A surface of small hydrophobic side chains, hydroxyls and exposed backbone poses a double problem: a binder has to cover the nonpolar parts without stranding the polar groups. This site, formed by strands and loops of an mRNA interferase from Bacteroidota, presented such a mixture to a nanobody.

Target: MVTKPFEIYLANLNQKKGHEVGKTRPVVVVHSQLIEGLLTTSMICPITTQLSSATLLRVHIPFQDAATTGLSGPSDVIVDQIRSIDNQRLIKKLGELPSAQAEQLQKNLQTILAV

Starting nanobody: QVQLQESGGGLVQAGGSLRLSCAASERTDDIASMGWFRQGPGKEREFAAAIRWKSGSTYYADSVKGRFTISRDNDKNTVYLQMNSLKPDDTAVYYCAAALYEGDNFAFPENYVVYWGQGTQVTVSS

In silico complex, binder last:
Amino acid sequence: MVTKPFEIYLANLNQKKGHEVGKTRPVVVVHSQLIEGLLTTSMICPITTQLSSATLLRVHIPFQDAATTGLSGPSDVIVDQIRSIDNQRLIKKLGELPSAQAEQLQKNLQTILAV
Amino acid sequence: QVQLQESGGGLVQAGGSLRLSCAASERTDDIASMGWFRQGPGKEREFAAAIRWKSGSTYYADSVKGRFTISRDNDKNTVYLQMNSLKPDDTAVYYCAAALYEGDNFAFPENYVVYWGQGTQVTVSS
């Protein structure tokens, strides 16, 4: 399995600890295309329907993009819960993040990671 | 791997009733909701009914509201579709479906379905 940047998958995030986001839910792939096919893991950010006004830690995905994203309603990418997961946790591709939100996600990640 | 097994399909006259069953083989703790889609002759597959597994909340397509009732038996990992007042337009292959994710306020979208049954034919004669 080869994941590409900004693809959206349904993923099993069970066995969480503390305030980590868990359960089966959508995730967006955030690793560089330069490492496609090199790893058996993917770097992802979880997606939630619990919307927030926090602009740095969230990237909003409006419902009007549902044909592209495969999401059934308005959602937020949870930027600060970036993590690496085994590709075996990926269940099904739902779609892709639109370019505007992908650009915003890259900017937010760069800021949070101080790069 | 979850397998879904439908039963209860068949031939019925207009105005009649049928009850479909769908049993899940295992690992139902991952299932968020279950439901039914149907595909009539020459038509695209369409949503019919769904039930949220934990809450028991139900959702119906407008074309079946008031005539179809979805229910569940958590102990048997089974959902049922009671179909009353059947019409020739209800003729279709009925597919049981299970989704592993549901949003806060959404119906049972086909894109979230992970497990499909093989389908059972329902034929309503005039």
């Amino acid at each position: 399995m080869v994941t590409k940047p900004f693809e959206i998958y349904l993923a099993n995030l069970n066995q969480k600890k503390g305030h980590e986001v868990g359960k089966t839910r959508p995730v967006v792939v955030v690793h560089s295309q330069l490492i496609e096919g090199l790893l058996t893991t993917s770097m992802i950010c979880p997606i939630t329907t619990q919307l927030s006004s926090a602009t740095l830690l969230r990237v909003h995905i409006p419902f009007q993009d549902a044909a592209t994203t495969g999401l059934s309603g308005p959602s937020d990418v949870i930027v600060d819960q970036i993590r690496s997961i085994d590709n075996q946790r990926l269940i099904k591709k739902l779609g892709e993040l639109p370019s505007a939100q992908a650009e915003q996600l890259q900017k937010n990640l760069q800021t949070i990671l101080a790069v | 791997q979850v397998q879904l097994q439908e039963s209860g399909g068949g031939l019925v006259q207009a105005g009649g009733s049928l009850r479909l069953s769908c049993a899940a083989s295992e690992r139902t703790d991952d299932i968020a909701s279950m439901g039914w889609f149907r595909q009539g002759p020459g038509k695209e597959r369409e949503f019919a009914a769904a039930i949220r597994w934990k809450s028991g909340s139900t959702y119906y397509a407008d074309s079946v509201k008031g005539r179809f009732t979805i229910s569940r038996d958590n102990d048997k990992n089974t959902v049922y579709l009671q179909m009353n007042s059947l019409k020739p337009d209800d003729t279709a292959v009925y597919y049981c479906a299970a989704a592993l994710y549901e949003g806060d306020n959404f119906a049972f979208p086909e894109n979230y379905v992970v497990y499909w049954g093989q389908g059972t034919q329902v034929t309503v004669s005039s």

All structures and outcomes were computed, with each edit's effect inferred from a predicted complex rather than measured. Numbering is sequential along each chain and follows no antibody scheme.

The nanobody initially engaged the target through its CDR3 loop, where every edit fell. Each trial was made on, and compared with, the best design so far, called the template.

## Trial 1: Position 111

Per the model, Asn111 to Val probably impaired recognition severely. The asparagine had hydrogen-bonded to the backbone of target Gly70 and Leu94, while its own backbone bonded to target Lys92. Valine's side chain cannot form hydrogen bonds, a likely cause, although the variant could not be placed reliably.

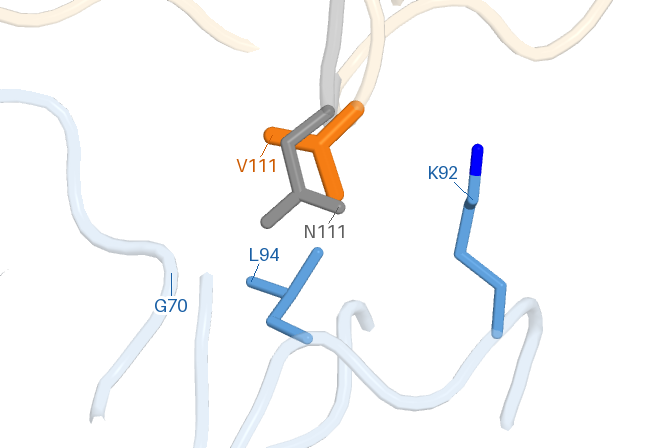
Asn111 to Val, with the old side chain gray, the new one orange, and target Gly70, Lys92 and Leu94 blue. The close-ups each come from a single predicted structure, whose polar contacts are dashed; the discussion ignores those that don't recur across predictions.

## Trial 2: Position 100

For Leu100 to Glu, the predicted binding verdict was strongly unfavorable. The leucine had only grazed target Leu10, Thr24 and Ile91. No dependable binding mode emerged, but a carboxylate may have been costly in these largely nonpolar surroundings.

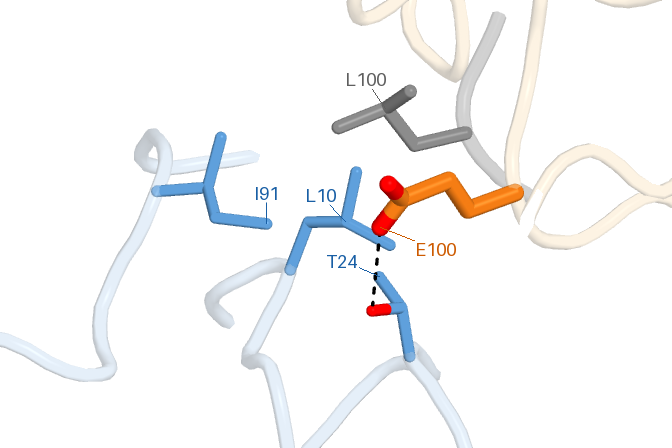
Leu100 to Glu, with target Leu10, Thr24 and Ile91.

## Trial 3: Position 104

Once Asp104 was changed to Arg, the modelled interaction was undermined. Aspartate had hydrogen-bonded to target Thr49 and Gln50. Arginine still lay against Thr49 and bonded to its backbone but lost Gln50, suggesting that a long cationic side chain fitted less well.

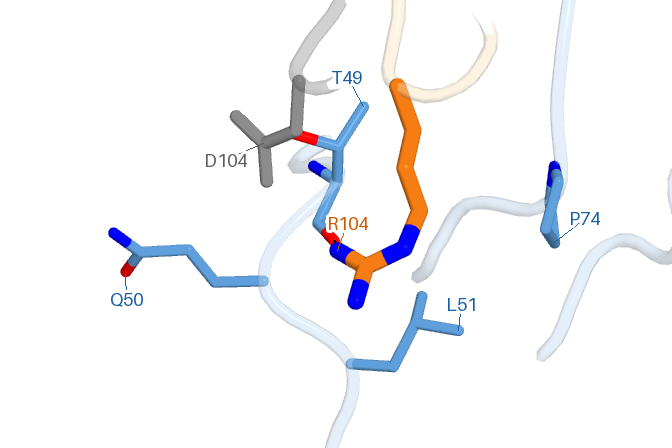
Asp104 to Arg, with target Thr49, Gln50, Leu51 and Pro74.

## Trial 4: Position 105

Asn105 to Tyr was predicted to be affinity-enhancing. Asparagine had made no consistent contact, whereas tyrosine rested on target Thr49, Gly73 and Pro74 and hydrogen-bonded to the Pro74 backbone. Glycine and proline offer good surfaces for an aromatic ring, which probably explained the gain. Binder Tyr101 also reached target Thr24. This design became the template.

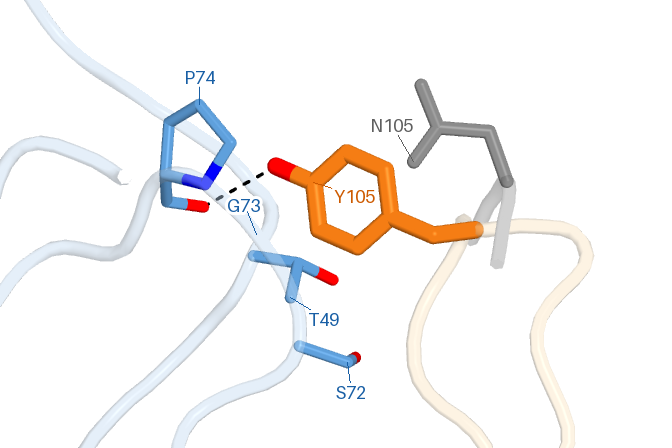
Asn105 to Tyr, with target Thr49, Ser72, Gly73 and Pro74.

## Trial 5: Position 112

When the binder took on Tyr112 to Phe, the expected result was weaker binding. The ring stayed against target Ser72 and Leu94, but the hydrogen bonds to Ser72 and the packing on target Leu71 disappeared, as did binder Tyr101's contact with target Thr24. The hydroxyl apparently helped to anchor the ring.

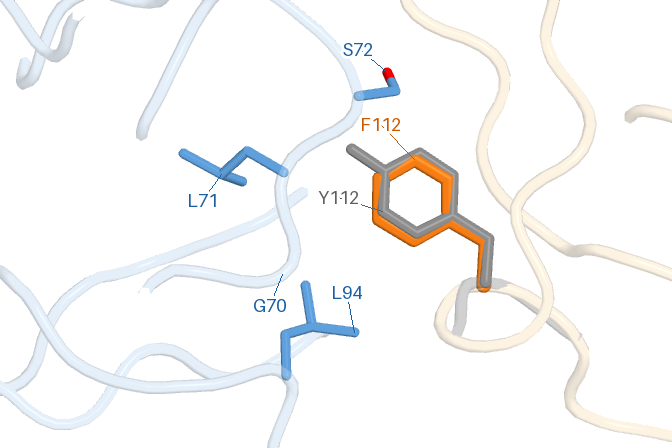
Tyr112 to Phe, with target Leu71, Ser72 and Leu94.

## Trial 6: Positions 104 and 106

Asp104 to Glu with Phe106 to Thr weakened predicted binding. Aspartate's packing and hydrogen bonds at target Thr49 gave way to glancing contact with target Thr49 and Gln50. Phe106 had lacked a stable contact, and threonine merely brushed target Ser72. The looser hold on Thr49 may have mattered, but neither edit was isolated.

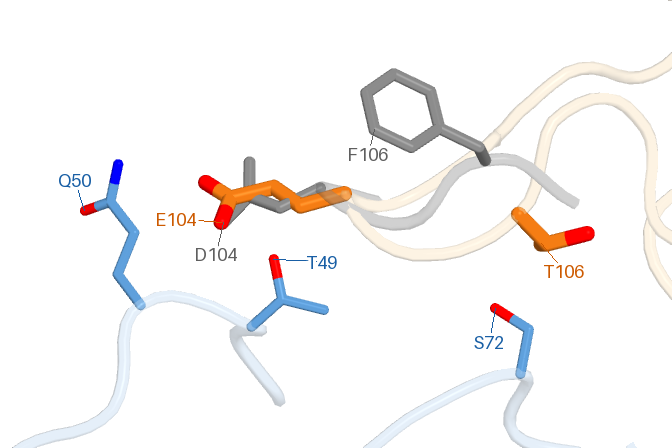
Asp104 to Glu and Phe106 to Thr, with target Thr49, Gln50 and Ser72.

## Trial 7: Positions 103 and 104

Per the model, Gly103 to Asp with Asp104 to Glu probably enhanced recognition greatly. Gly103 had skimmed target Thr49, and aspartate did little more, also brushing target Ser72. Glu104 kept hydrogen bonding to Thr49 without the earlier packing, while binder Tyr105 gained contact with Ser72.

These modest changes did not explain so large a gain. Replacing a flexible glycine may have steadied the loop, but the credit belonged to the pair. Both edits joined Tyr105 in the template.

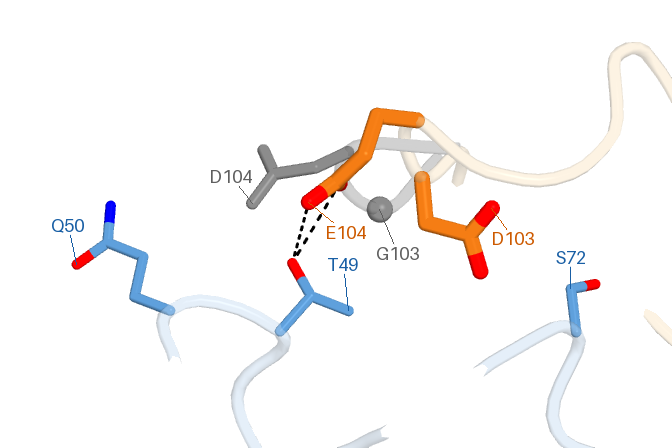
Gly103 to Asp and Asp104 to Glu, with target Thr49, Gln50 and Ser72.

## Trial 8: Positions 101 and 110

For Tyr101 to Ala with Glu110 to Gln, the computed verdict was strongly unfavorable. Tyrosine had covered target Leu10, Arg25 and Pro26, whereas alanine met only target Thr24. Residue 110 remained at the fringe of target Lys92. Binder Asp103 and Tyr112 found new contacts, but Glu104, Asn111 and Tyr112 lost hydrogen bonding. Removing the ring was a plausible, unisolated cause.

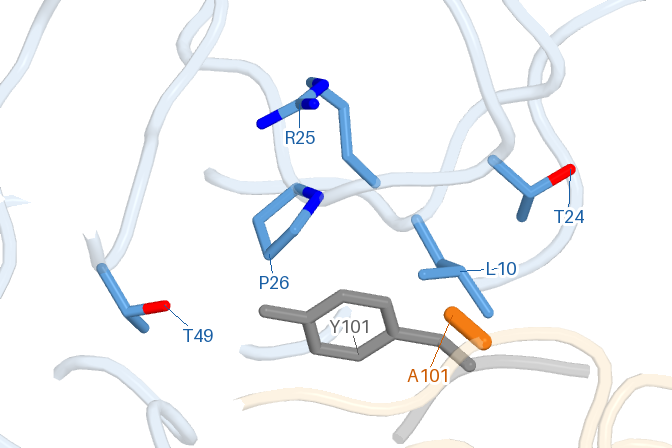
Tyr101 to Ala, with target Leu10, Thr24, Arg25 and Pro26.

## Trial 9: Positions 110 and 112

Once Glu110 to Val and Tyr112 to Gly were made, the modelled interaction was badly undermined, leaving the binder's placement uncertain. Glu110 had scarcely reached target Lys92, but Tyr112 had lain against target Leu71, Ser72 and Leu94. Losing both ring and hydroxyl probably contributed.

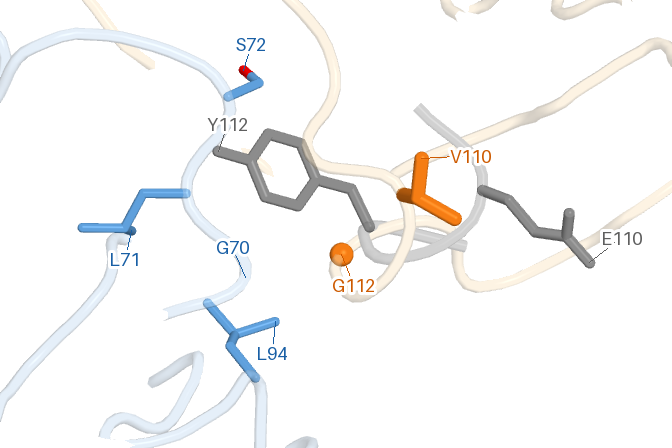
Glu110 to Val and Tyr112 to Gly, with target Leu71, Ser72 and Leu94.

## Trial 10: Positions 106 and 112

Phe106 to Leu with Tyr112 to Trp was predicted to be affinity-reducing. In this template Phe106 leaned on target Ser72, a contact leucine did not keep. Tryptophan stayed against Ser72 and bonded to the backbone of target Gly70, but gave up tyrosine's hydrogen bonds to Ser72 and its packing on target Leu71 and Leu94. New contacts from binder Asp103 apparently did not compensate.

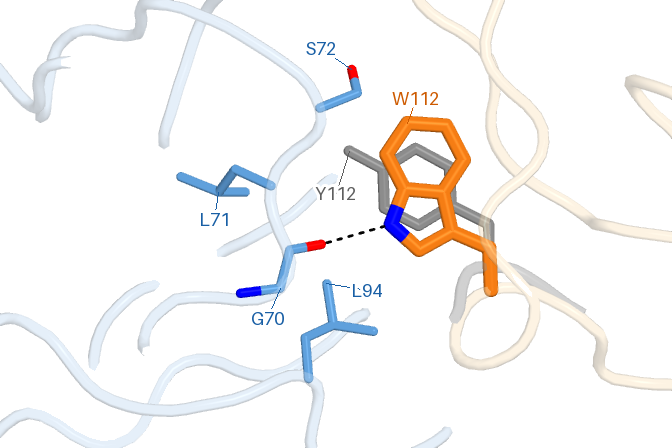
Tyr112 to Trp, with target Gly70, Leu71, Ser72 and Leu94.

## Trial 11: Positions 101 and 103

With Tyr101 to Val and Asp103 to Ile, the expected result was a large loss of binding. The pair removed the ring covering target Leu10, Arg25 and Pro26, and made a polar position near target Thr49 and Ser72 hydrophobic. Either could have hurt, and the complex was too uncertain to interpret.

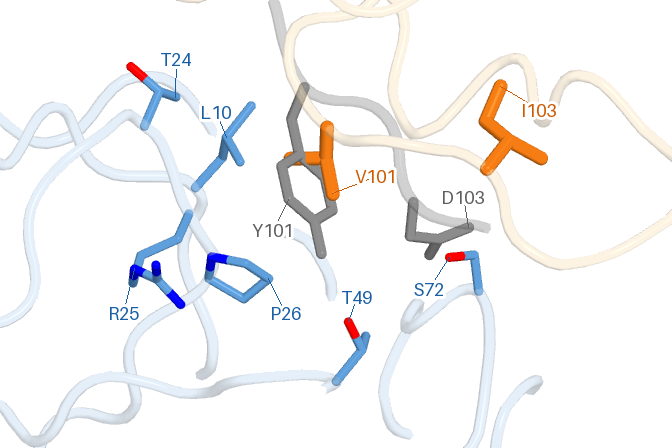
Tyr101 to Val and Asp103 to Ile, with target Leu10, Arg25, Pro26, Thr49 and Ser72.

## Trial 12: Position 105

Tyr105 to Val greatly weakened predicted binding. Valine only grazed target Ser72, Gly73 and Pro74, losing the packing on target Thr49 and the bond to the Pro74 backbone. Although binder Asp103 and Pro109 gained contacts on this loop, a short hydrophobic side chain seemed unable to replace the ring.

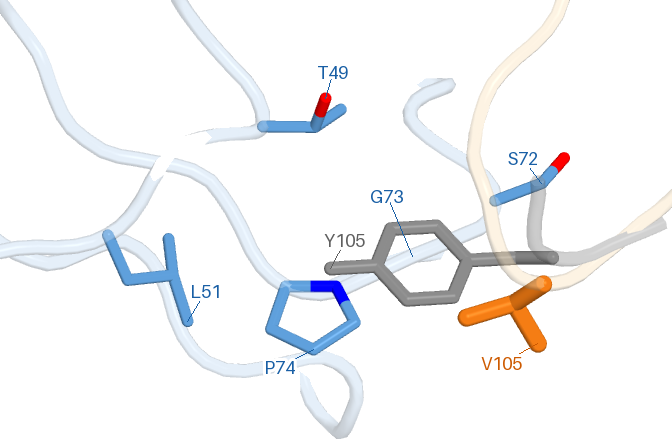
Tyr105 to Val, with target Thr49, Ser72, Gly73 and Pro74.

## Trial 13: Positions 100 and 112

Per the model, Leu100 to Met with Tyr112 to Ser probably impaired recognition severely, and no trustworthy arrangement was found. In the template, Leu100 sat against target Ile91. Serine retained a hydroxyl but was presumably too short to reproduce tyrosine's bonds to target Ser72 or cover target Leu71 and Leu94. Methionine's share remained unknown.

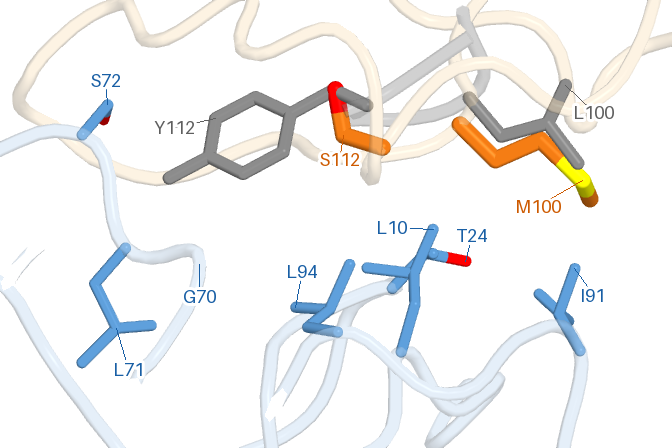
Leu100 to Met and Tyr112 to Ser, with target Leu71, Ser72, Ile91 and Leu94.

## Trial 14: Position 105

For Tyr105 to Lys, the predicted verdict was strongly unfavorable. Lysine kept none of the ring's contacts with target Thr49 and the Ser72 to Pro74 stretch. The binder shifted, its Leu100 lost packing on target Ile91, and its Glu104 lost the bond to Thr49. A flexible, charged chain probably suited this uncharged patch poorly.

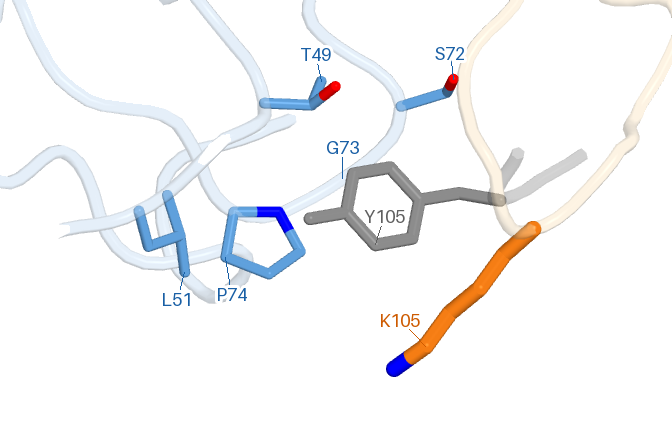
Tyr105 to Lys, with target Thr49, Ser72, Gly73 and Pro74.

## Trial 15: Position 101

Once Tyr101 to Val was made alone, the modelled interaction was badly undermined. Valine reached target Leu10 and Thr24 but not Arg25 or Pro26. Binder Leu100, Glu104 and Tyr112 also lost contacts, though Asp103 gained some. The tyrosine thus appeared both to span its own patch and to help seat the loop.

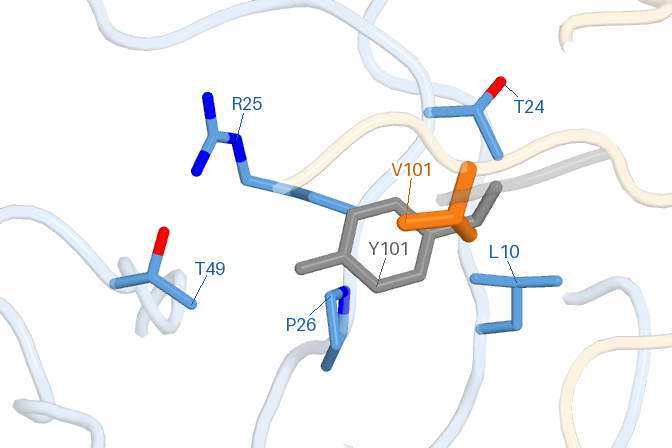
Tyr101 to Val, with target Leu10, Thr24, Arg25 and Pro26.

## Trial 16: Positions 99 and 105

Ala99 to Glu with Tyr105 to Asn was predicted to be sharply affinity-reducing. Residue 99 had no lasting target contact in either form. The restored asparagine just skimmed target Thr49 and abandoned target Ser72, Gly73 and Pro74. That loss was the likelier cause, though an indirect effect of Glu99 remained possible.

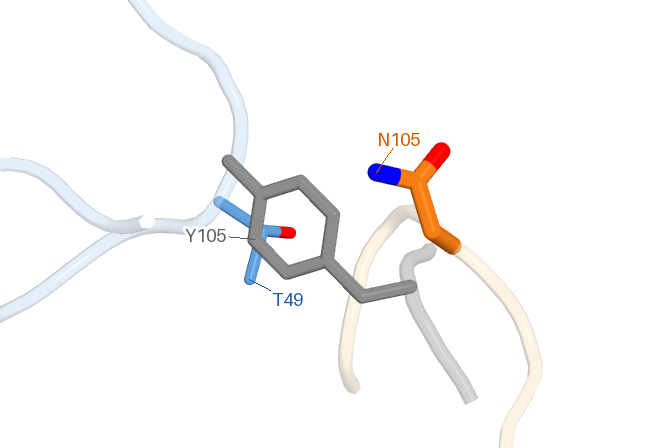
Tyr105 to Asn, with target Thr49 and the old binder overlaid on the new pose.

## Trial 17: Positions 101 and 104

When the binder took on Tyr101 to Trp and Glu104 to Asp, the expected result was a large loss of binding. Tryptophan kept target Leu10, Arg25 and Pro26 and added Thr24. Aspartate still bonded to target Thr49, and binder Asp103 gained contacts. The contacts therefore did not explain the outcome, and neither edit could be singled out.

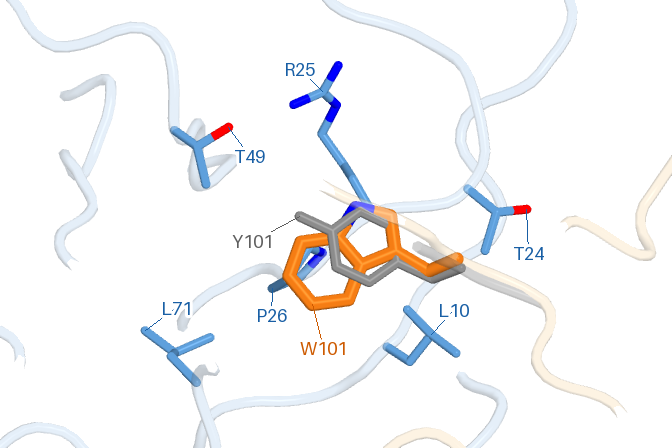
Tyr101 to Trp, with target Leu10, Thr24, Arg25 and Pro26.

## Trial 18: Positions 105 and 109

Tyr105 to Lys with Pro109 to Tyr weakened predicted binding. Lysine again found no regular partner, and binder Glu104 lost its bond to target Thr49. However, where proline had only brushed target Ser72, Tyr109 settled against target Leu71 and Ser72. The loss was smaller than with Lys105 alone, suggesting that the new ring partly compensated.

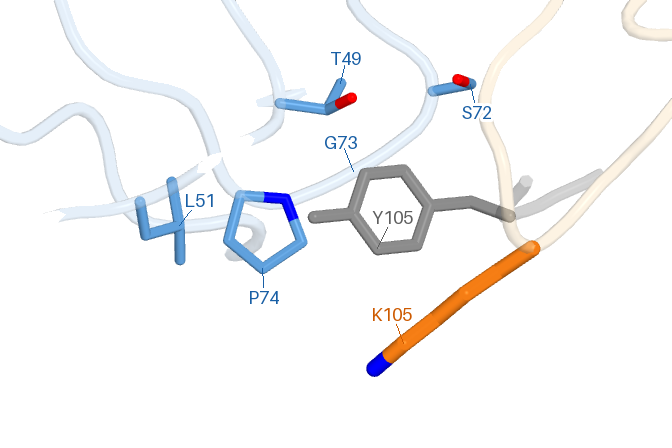
Tyr105 to Lys, with target Thr49, Leu51, Ser72, Gly73 and Pro74.

## The resulting design

The best design came from trial 7 and carried Gly103 to Asp, Asp104 to Glu and Asn105 to Tyr. Its predicted binding was far better than the starting nanobody's, with moderate confidence in the modelled interface.

Final nanobody: QVQLQESGGGLVQAGGSLRLSCAASERTDDIASMGWFRQGPGKEREFAAAIRWKSGSTYYADSVKGRFTISRDNDKNTVYLQMNSLKPDDTAVYYCAAALYEDEYFAFPENYVVYWGQGTQVTVSS

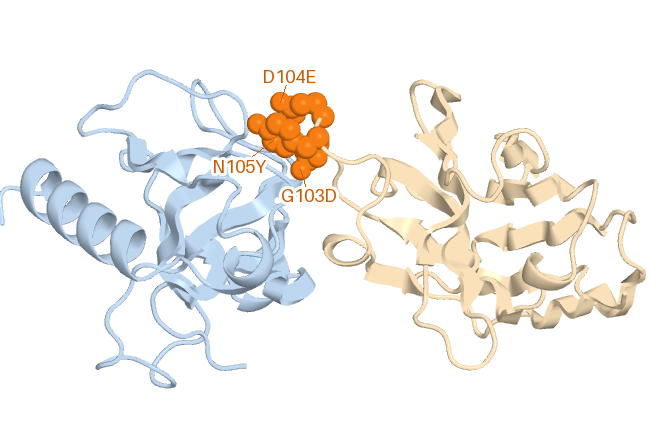
The whole final complex, with the target pale blue, the binder pale orange, and side chains that differ from the start as orange spheres.

## What the target wanted

The predictions favored tyrosine at binder positions 101, 105 and 112. Tyr101 spanned target Leu10, Arg25 and Pro26. Tyr105 covered target Thr49 and Ser72 to Pro74, bonding to the backbone there. Tyr112 combined packing on target Leu71 and Leu94 with hydrogen bonds to Ser72, and even phenylalanine fell short.

Around these rings, the predictions favored binder Asn111 for pairing with the backbone of target Gly70 and Leu94, and nonpolar Leu100 beside target Ile91. They also favored the acidic binder pair Asp103 and Glu104 near target Thr49, a benefit seen only in combination. Binder Val113 and Val114 contacted target Lys92 and Ile91, respectively, but were never varied.

The predictions argued against replacing the tyrosines with small side chains, removing the amide at 111, or introducing glutamate at 100, arginine at 104 or lysine at 105. Designs with tryptophan at 101 or 112 also fared worse, though each carried a second edit. Overall, they favored rings that covered the nonpolar patches, together with polar groups placed to meet the target's backbone and hydroxyls.